Side-chain replacements in a minibinder against MlpB

A methionine set among cysteines marked one side of the site on the target, the MlpB protein of Bacteroidota. The binder was a 64-residue minibinder with two helices joined by a loop.

Target sequence: MNQVIRTGFVICSAVFLAACSSPAQKQETTAAPTPAAVTAALQPGTAHYKKGDPVPSNLVCMVNDAYMGKAQIAVPFNGNTYYGCCEMCKNRIPQDAAVRTAKDPATGKLVDKASAYIVITGNNGEVSYFENAESYKKLAQDQ

Starting binder sequence: NELKRILKELFDEIMSEMYFRMMRRMRRKFPNISQEDFIYFNDASNEFFEYYKKMFYKLIELLL

The two are predicted to dock like this:
Amino acid sequence: MNQVIRTGFVICSAVFLAACSSPAQKQETTAAPTPAAVTAALQPGTAHYKKGDPVPSNLVCMVNDAYMGKAQIAVPFNGNTYYGCCEMCKNRIPQDAAVRTAKDPATGKLVDKASAYIVITGNNGEVSYFENAESYKKLAQDQ
Amino acid sequence: NELKRILKELFDEIMSEMYFRMMRRMRRKFPNISQEDFIYFNDASNEFFEYYKKMFYKLIELLL
């Protein structure tokens, strides 16, 4: 029985209908981390990148080298930040340099995944890591 | 308690390697899988391995 039902049933409407004299909170509070912008961007299916698109590193599992379509687990290590999709990936990143580095497909140069320009290069969501956007542009022109 | 720690570490290492190899093999065998299906498979696999880990850890605590 897996209770990890993705229904994410946040009973968010319960607070709202009480004769709302109170307007949509806009700025009242000191720390008001208005969740609107950040949380919405992290919901499944709200970030649709496809082959050929550069993607933010936090949407990529760096152990699987795959665009995952949602925010991944941040793994700080040695002043860099890497990303993984699960506990196994989170634990592997600090222990295995091979999942922290990649070969730039255009130049053959080793790059650190934490600072790479990441592009979806496979139909299955596989990503490649480039030193910079110019390196990717060169590869894309030659293909 | 040292034995428990060692067994959990060995189990975690084995599970991590099985997961990594499975995902790579799946991509090689099904290169035309969509991004969406790949994500679904990966999410389901992560849930499976996490459940299996919890069961194994529970067994270690019961027997030792």

All structures were predicted, and every effect was computed from the modelled interface rather than measured.

In the starting model, binder helix 1 laid Tyr19 against target Asn64, Cys86, Met88 and Cys89, while binder Ser16, Glu17 and Phe20 met target Arg92. Helix 2 ran past target Tyr67, Met68 and Lys70. This design was the first running best, and each mutant was made from, and compared with, the running best of the time.

(1) R27K+N42W was expected to hurt. Binder Arg27 had hydrogen-bonded to the target Asn64 backbone and formed a salt bridge with Glu126, while binder Asn42 had met target Asn64 and Met68. The mutant could not be placed reliably, leaving its contacts unknown.

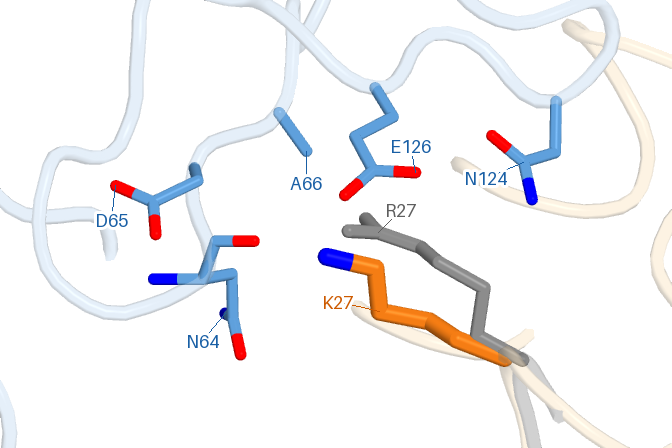
R27K overlaid on the earlier pose, with the old side chain gray, the new one orange, and target residues including Asn64 and Glu126 blue. In every panel, a dashed line is a polar contact in that particular model; the description keeps to bonds found in a majority of the models.

(2) S16A+M23I was favored by the calculation and became the running best. Binder position 16 traded a hydrogen bond to target Arg92 for packing against Met88, and binder Phe20 gained target Met88 and Cys89. Binder Ile23 only grazed target Asn64, where methionine had packed. Closer nonpolar contact may explain the gain.

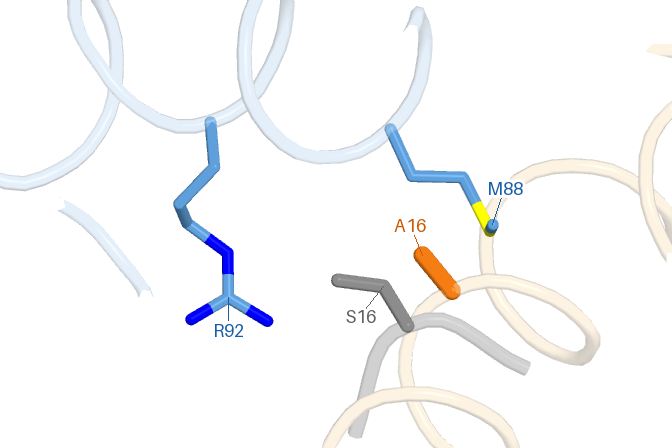
S16A with target Met88 and Arg92.

(3) The calculation strongly disfavored R27Y+I33V. Binder Tyr27 reached target Ala66 and Asn124 but lacked arginine's hydrogen bond to the Asn64 backbone. Binder position 33 remained marginal to the interface, making the lost arginine the likelier cause.

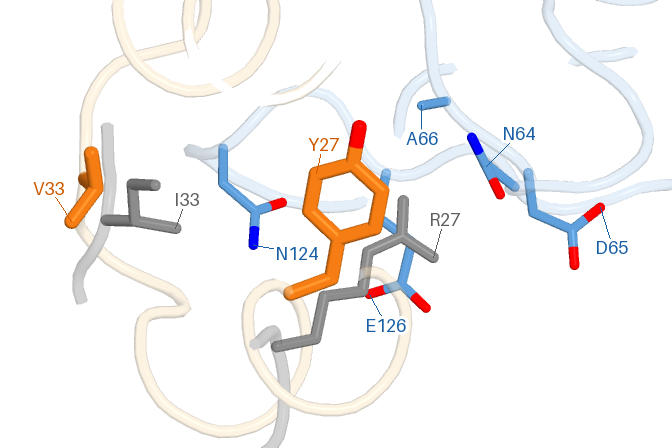
R27Y+I33V with target Asn64, Ala66 and Asn124.

(4) I33M+Q35I+N46A+K54R was expected to help and was carried forward. In a shifted pose, binder Ile35 lost glutamine's hydrogen bonds but still lay against target Tyr67, Asn124 and Gly125, and binder Asn32 gained a hydrogen bond to target Asn123. Binder Ala46 stayed on target Cys86, while binder positions 33 and 54 made little or no contact. No replacement could be credited alone.

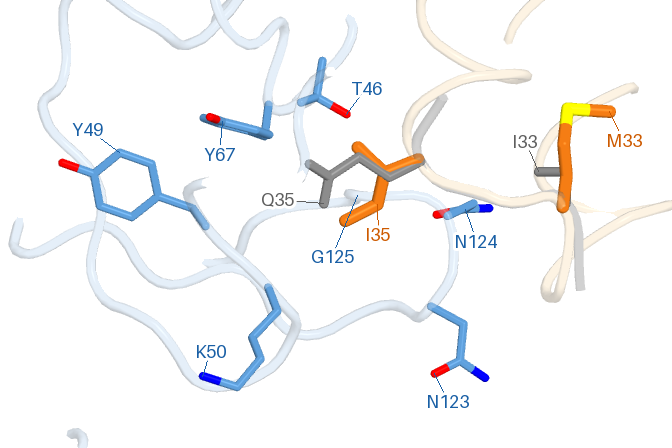
Q35I+I33M, with the old binder overlaid on the new pose, near target Tyr67, Asn123 and Asn124.

(5) A16V+M18R was expected to hurt considerably. Binder Val16 touched target Arg92 as well as Met88, and the pose moved, while binder position 18 had no stable contact before or after. The branched valine may have been too bulky for this close approach.

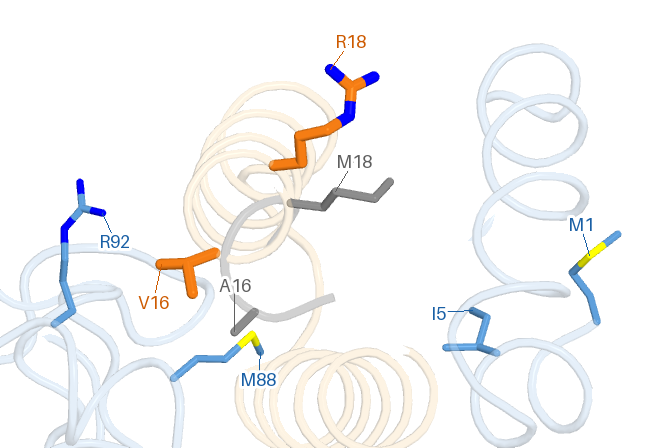
A16V+M18R with target Met1, Ile5, Met88 and Arg92.

(6) The calculation favored D43E+K53Q, which became the running best. Binder Glu43 kept the salt bridge to target Lys70 and, being longer, also reached Met68. Binder Gln53 settled against target Met88, and binder Glu50 gained packing and a backbone hydrogen bond at target Glu87. Either replacement could have contributed.

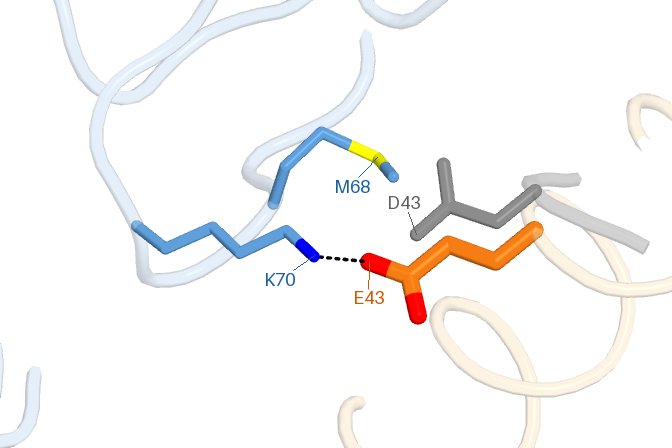
D43E with target Met68 and Lys70.

(7) E17D+I35Y was heavily disfavored, and no dependable pose emerged. Shortening binder Glu17 may have strained its salt bridge with target Arg92, or tyrosine may not have fitted where binder Ile35 had met target Tyr67.

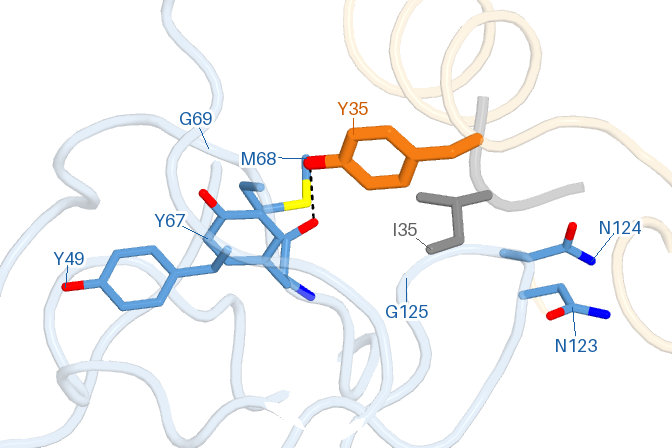
I35Y with target Tyr67, Asn124 and Gly125.

(8) I23T+R27H was expected to hurt badly. Binder Thr23 and His27 both still contacted target Asn64, but arginine's hydrogen bond to the target Asp65 backbone disappeared. As the pose shifted, binder Phe20 left target Val63 and Met88, suggesting that the shorter side chains kept their contacts at a cost elsewhere.

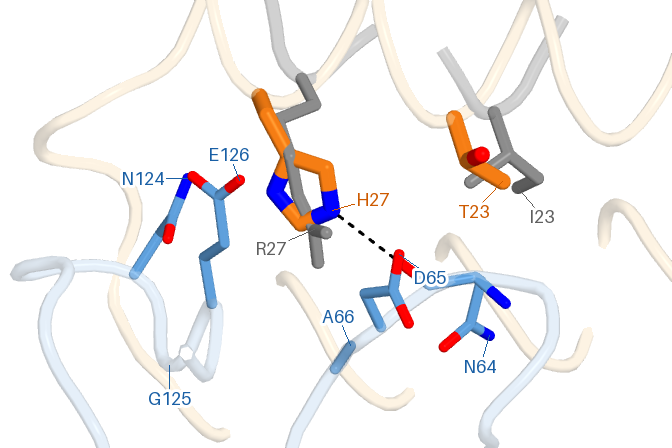
R27H+I23T with target Asn64, Asp65 and Glu126.

(9) E43S+E50D was strongly disfavored by the calculation. Binder Ser43 could not supply the salt bridge to target Lys70, and binder Asp50 held target Glu87 but lost Met88. Binder Ala16 and Phe20 also left that methionine as the pose moved, so both charge pairing and packing probably suffered.

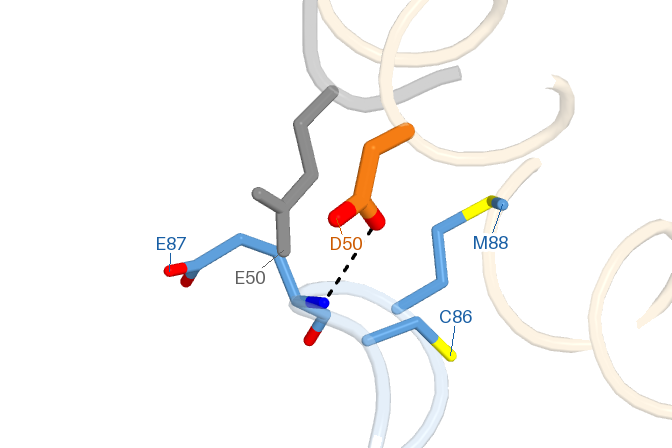
E50D with target Cys86, Glu87 and Met88.

(10) I23K+F38E+E43M+F49M was expected to hurt greatly, and the binder's placement became uncertain. The original binder residues had contacted target Asn64, Asn124, Lys70 and Met88, respectively. With charges added at two nonpolar positions and removed from a salt bridge, no single cause could be identified.

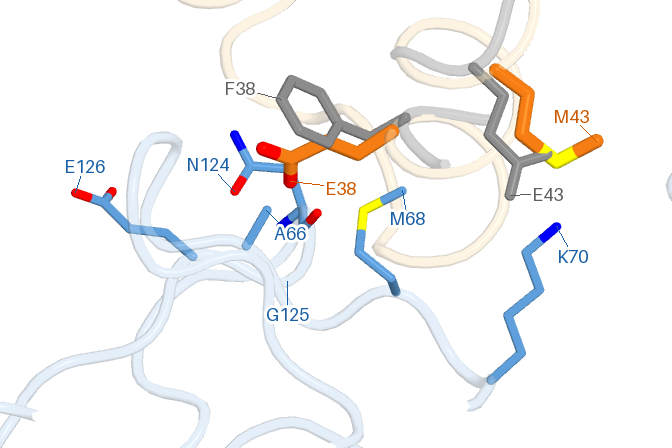
E43M+F38E overlaid on the earlier pose, with target Met68, Lys70 and Asn124.

(11) The calculation disfavored F30H+E50H. Binder His50 lost glutamate's packing and hydrogen bonds to the backbone of target Glu87 and Met88, and binder Gln53 also left Met88. Binder position 30 still only brushed target Asn124. A carboxylate plausibly suited the backbone amides at the start of this target helix.

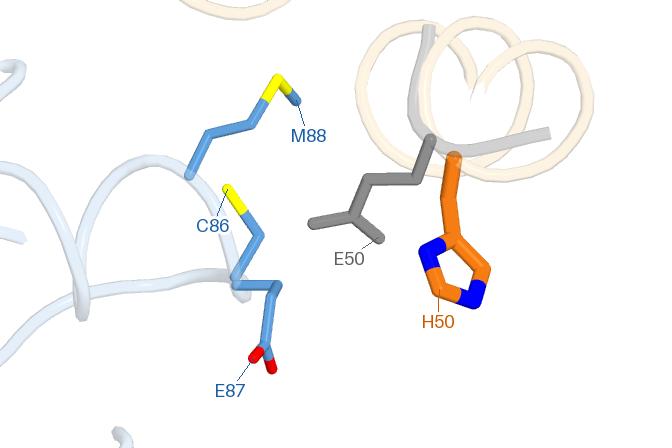
E50H with target Cys86, Glu87 and Met88.

(12) R27S+A46I was disfavored by a wide margin. Binder Ser27 hydrogen-bonded to target Asn124, giving up Asn64, Asp65 and Glu126, while binder Ile46 spread from target Cys86 onto Cys85 too. The pose shifted and binder Tyr19 and Phe20 both lost target Met88, a change either replacement might have driven.

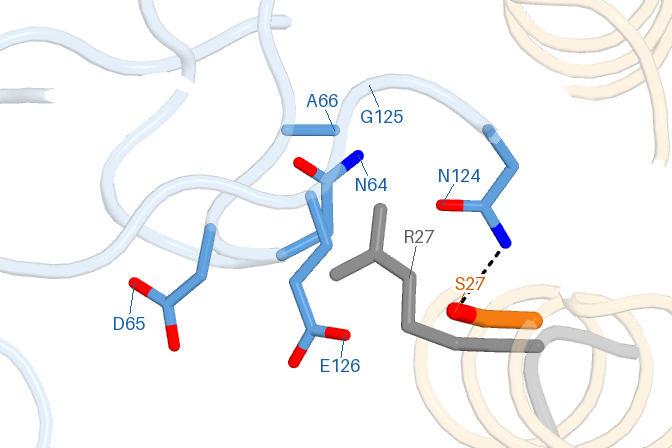
R27S with target Asn64, Asp65, Asn124 and Glu126.

(13) S34Y+F38V was expected to make little difference and was not kept. Binder Tyr34 made no lasting contact, and binder Val38 lay against target Asn124 as phenylalanine had, despite a shifted pose. The ring appeared dispensable.

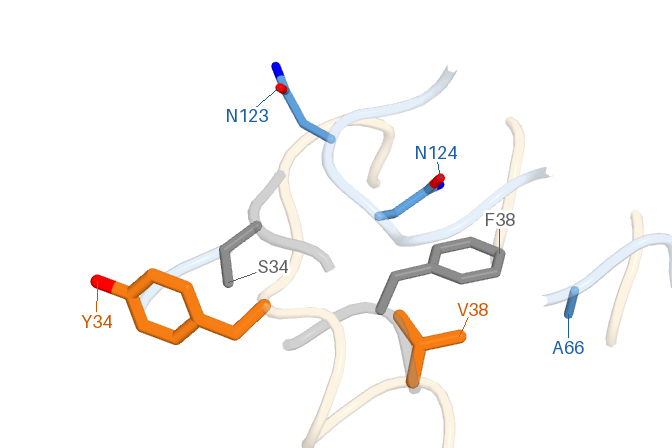
S34Y+F38V with target Ala66, Asn123 and Asn124.

(14) The calculation was indifferent to I35S+E43D, so the running best stood. In a shifted pose, binder Ser35 exchanged its packing for a main-chain hydrogen bond with target Asn123. Binder Asp43 lost target Met68 but retained the Lys70 salt bridge, suggesting that charge mattered more than length there.

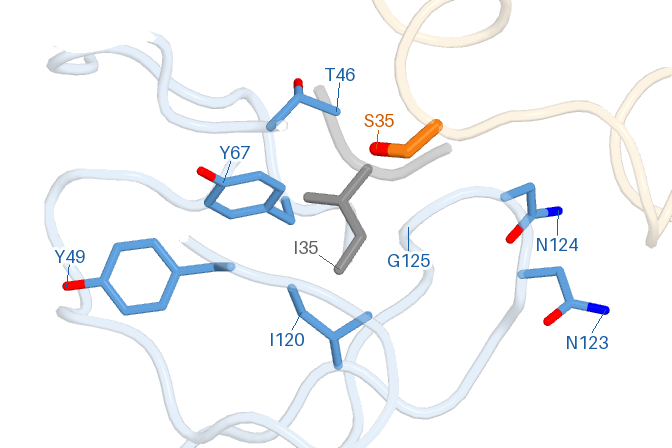
I35S with target Tyr67, Asn123, Asn124 and Gly125.

(15) F38L+Y52G was neither favored nor disfavored and was set aside. Binder Leu38 preserved the contact with target Asn124, and binder Tyr52 had only skimmed target Cys12. As the pose moved, new hydrogen bonds from the binder loop to target Asn124 may have offset binder Tyr19 leaving target Cys86.

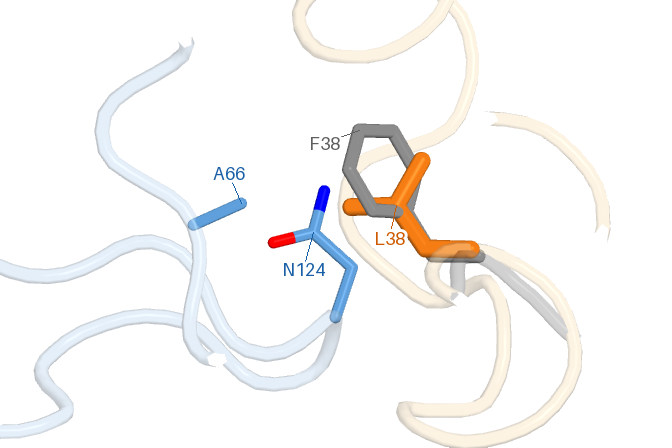
F38L with target Ala66 and Asn124.

(16) M26A+L62R was expected to help and became the running best. Neither binder position held a steady contact before or after. The backbone of binder Phe30 gained a hydrogen bond to target Asn124, and binder Glu50 lost packing against target Glu87, but these changes did not clearly explain the result.

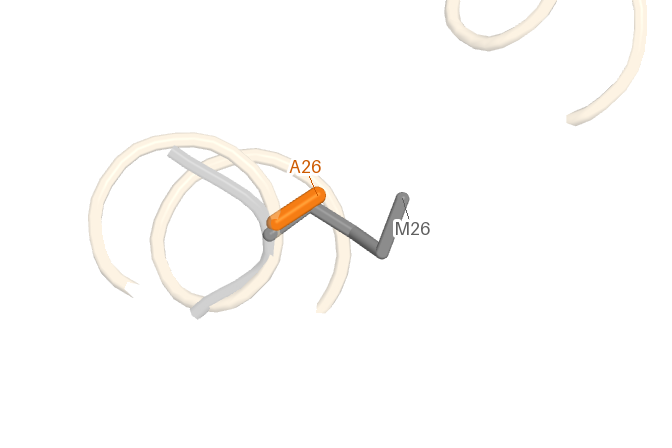
M26A, with no target residue near enough to be drawn.

(17) N42E+E50N was expected to hurt substantially. Binder Glu42 stayed against target Met68, whereas binder Asn50 lost both the hydrogen bond to the target Glu87 backbone and the packing against Met88. This again suggested a need for glutamate's reach and charge, although the new charge at binder position 42 may have contributed.

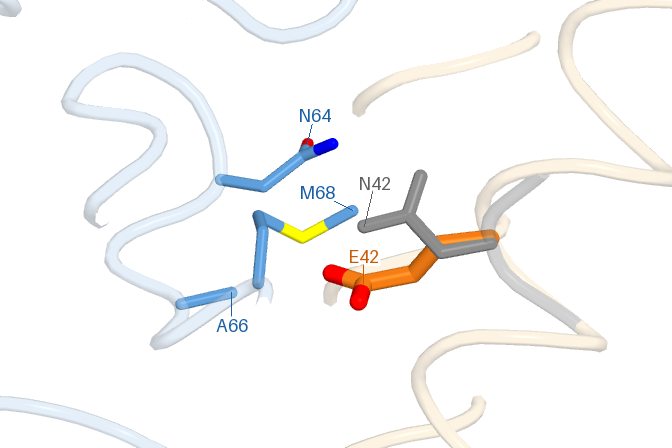
N42E, with the old binder overlaid on the new pose, near target Asn64, Ala66 and Met68.

(18) R27K+A46T was disfavored by the calculation. Binder Lys27 reproduced arginine's contacts, and binder Thr46 remained on target Cys86. However, binder Glu43 lost target Met68, and binder Glu50 and Gln53 lost target Met88, perhaps because the branched threonine held helix 2 away.

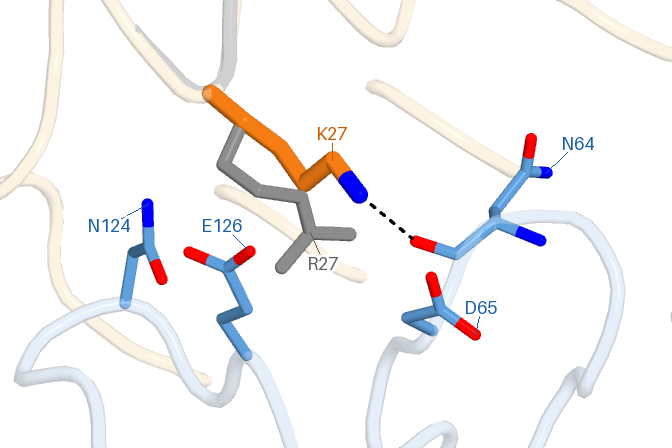
R27K, with the old binder overlaid on the new pose, near target Asn64 and Glu126.

The best design overall was mutant 16, which carried S16A+M23I+M26A+I33M+Q35I+D43E+N46A+K53Q+K54R+L62R and was strongly favored by the calculation over the start.

Final binder sequence: NELKRILKELFDEIMAEMYFRMIRRARRKFPNMSIEDFIYFNEASAEFFEYYQRMFYKLIERLL

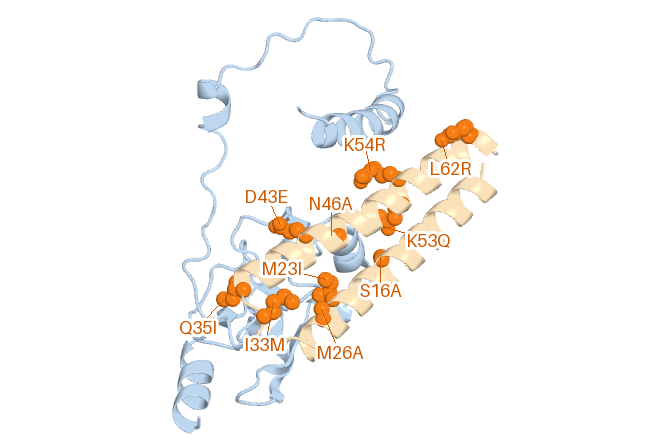
The final complex, with the target pale blue, the binder pale orange and side chains that differ from the start as orange spheres.

The predictions favored a binder that surrounded target Met88, using aromatic Tyr19, Phe20 and Phe49 together with Ala16, Glu50 and Gln53. Charged binder residues completed the interface: Glu13 and Glu17 at target Arg92, Arg27 at target Glu126 and the Asn64 backbone, an acid at position 43 for target Lys70, and Glu50 at the target Glu87 backbone. Binder position 38 tolerated smaller nonpolar side chains, and position 35 accepted isoleucine or serine. The calculation disfavored mutants that put branched residues in place of binder Ala16 or Ala46, replaced Arg27 or Glu50, removed the acid at 43, or combined Asp17 with Tyr35. Because every mutant carried several replacements, each of these preferences remained an inference.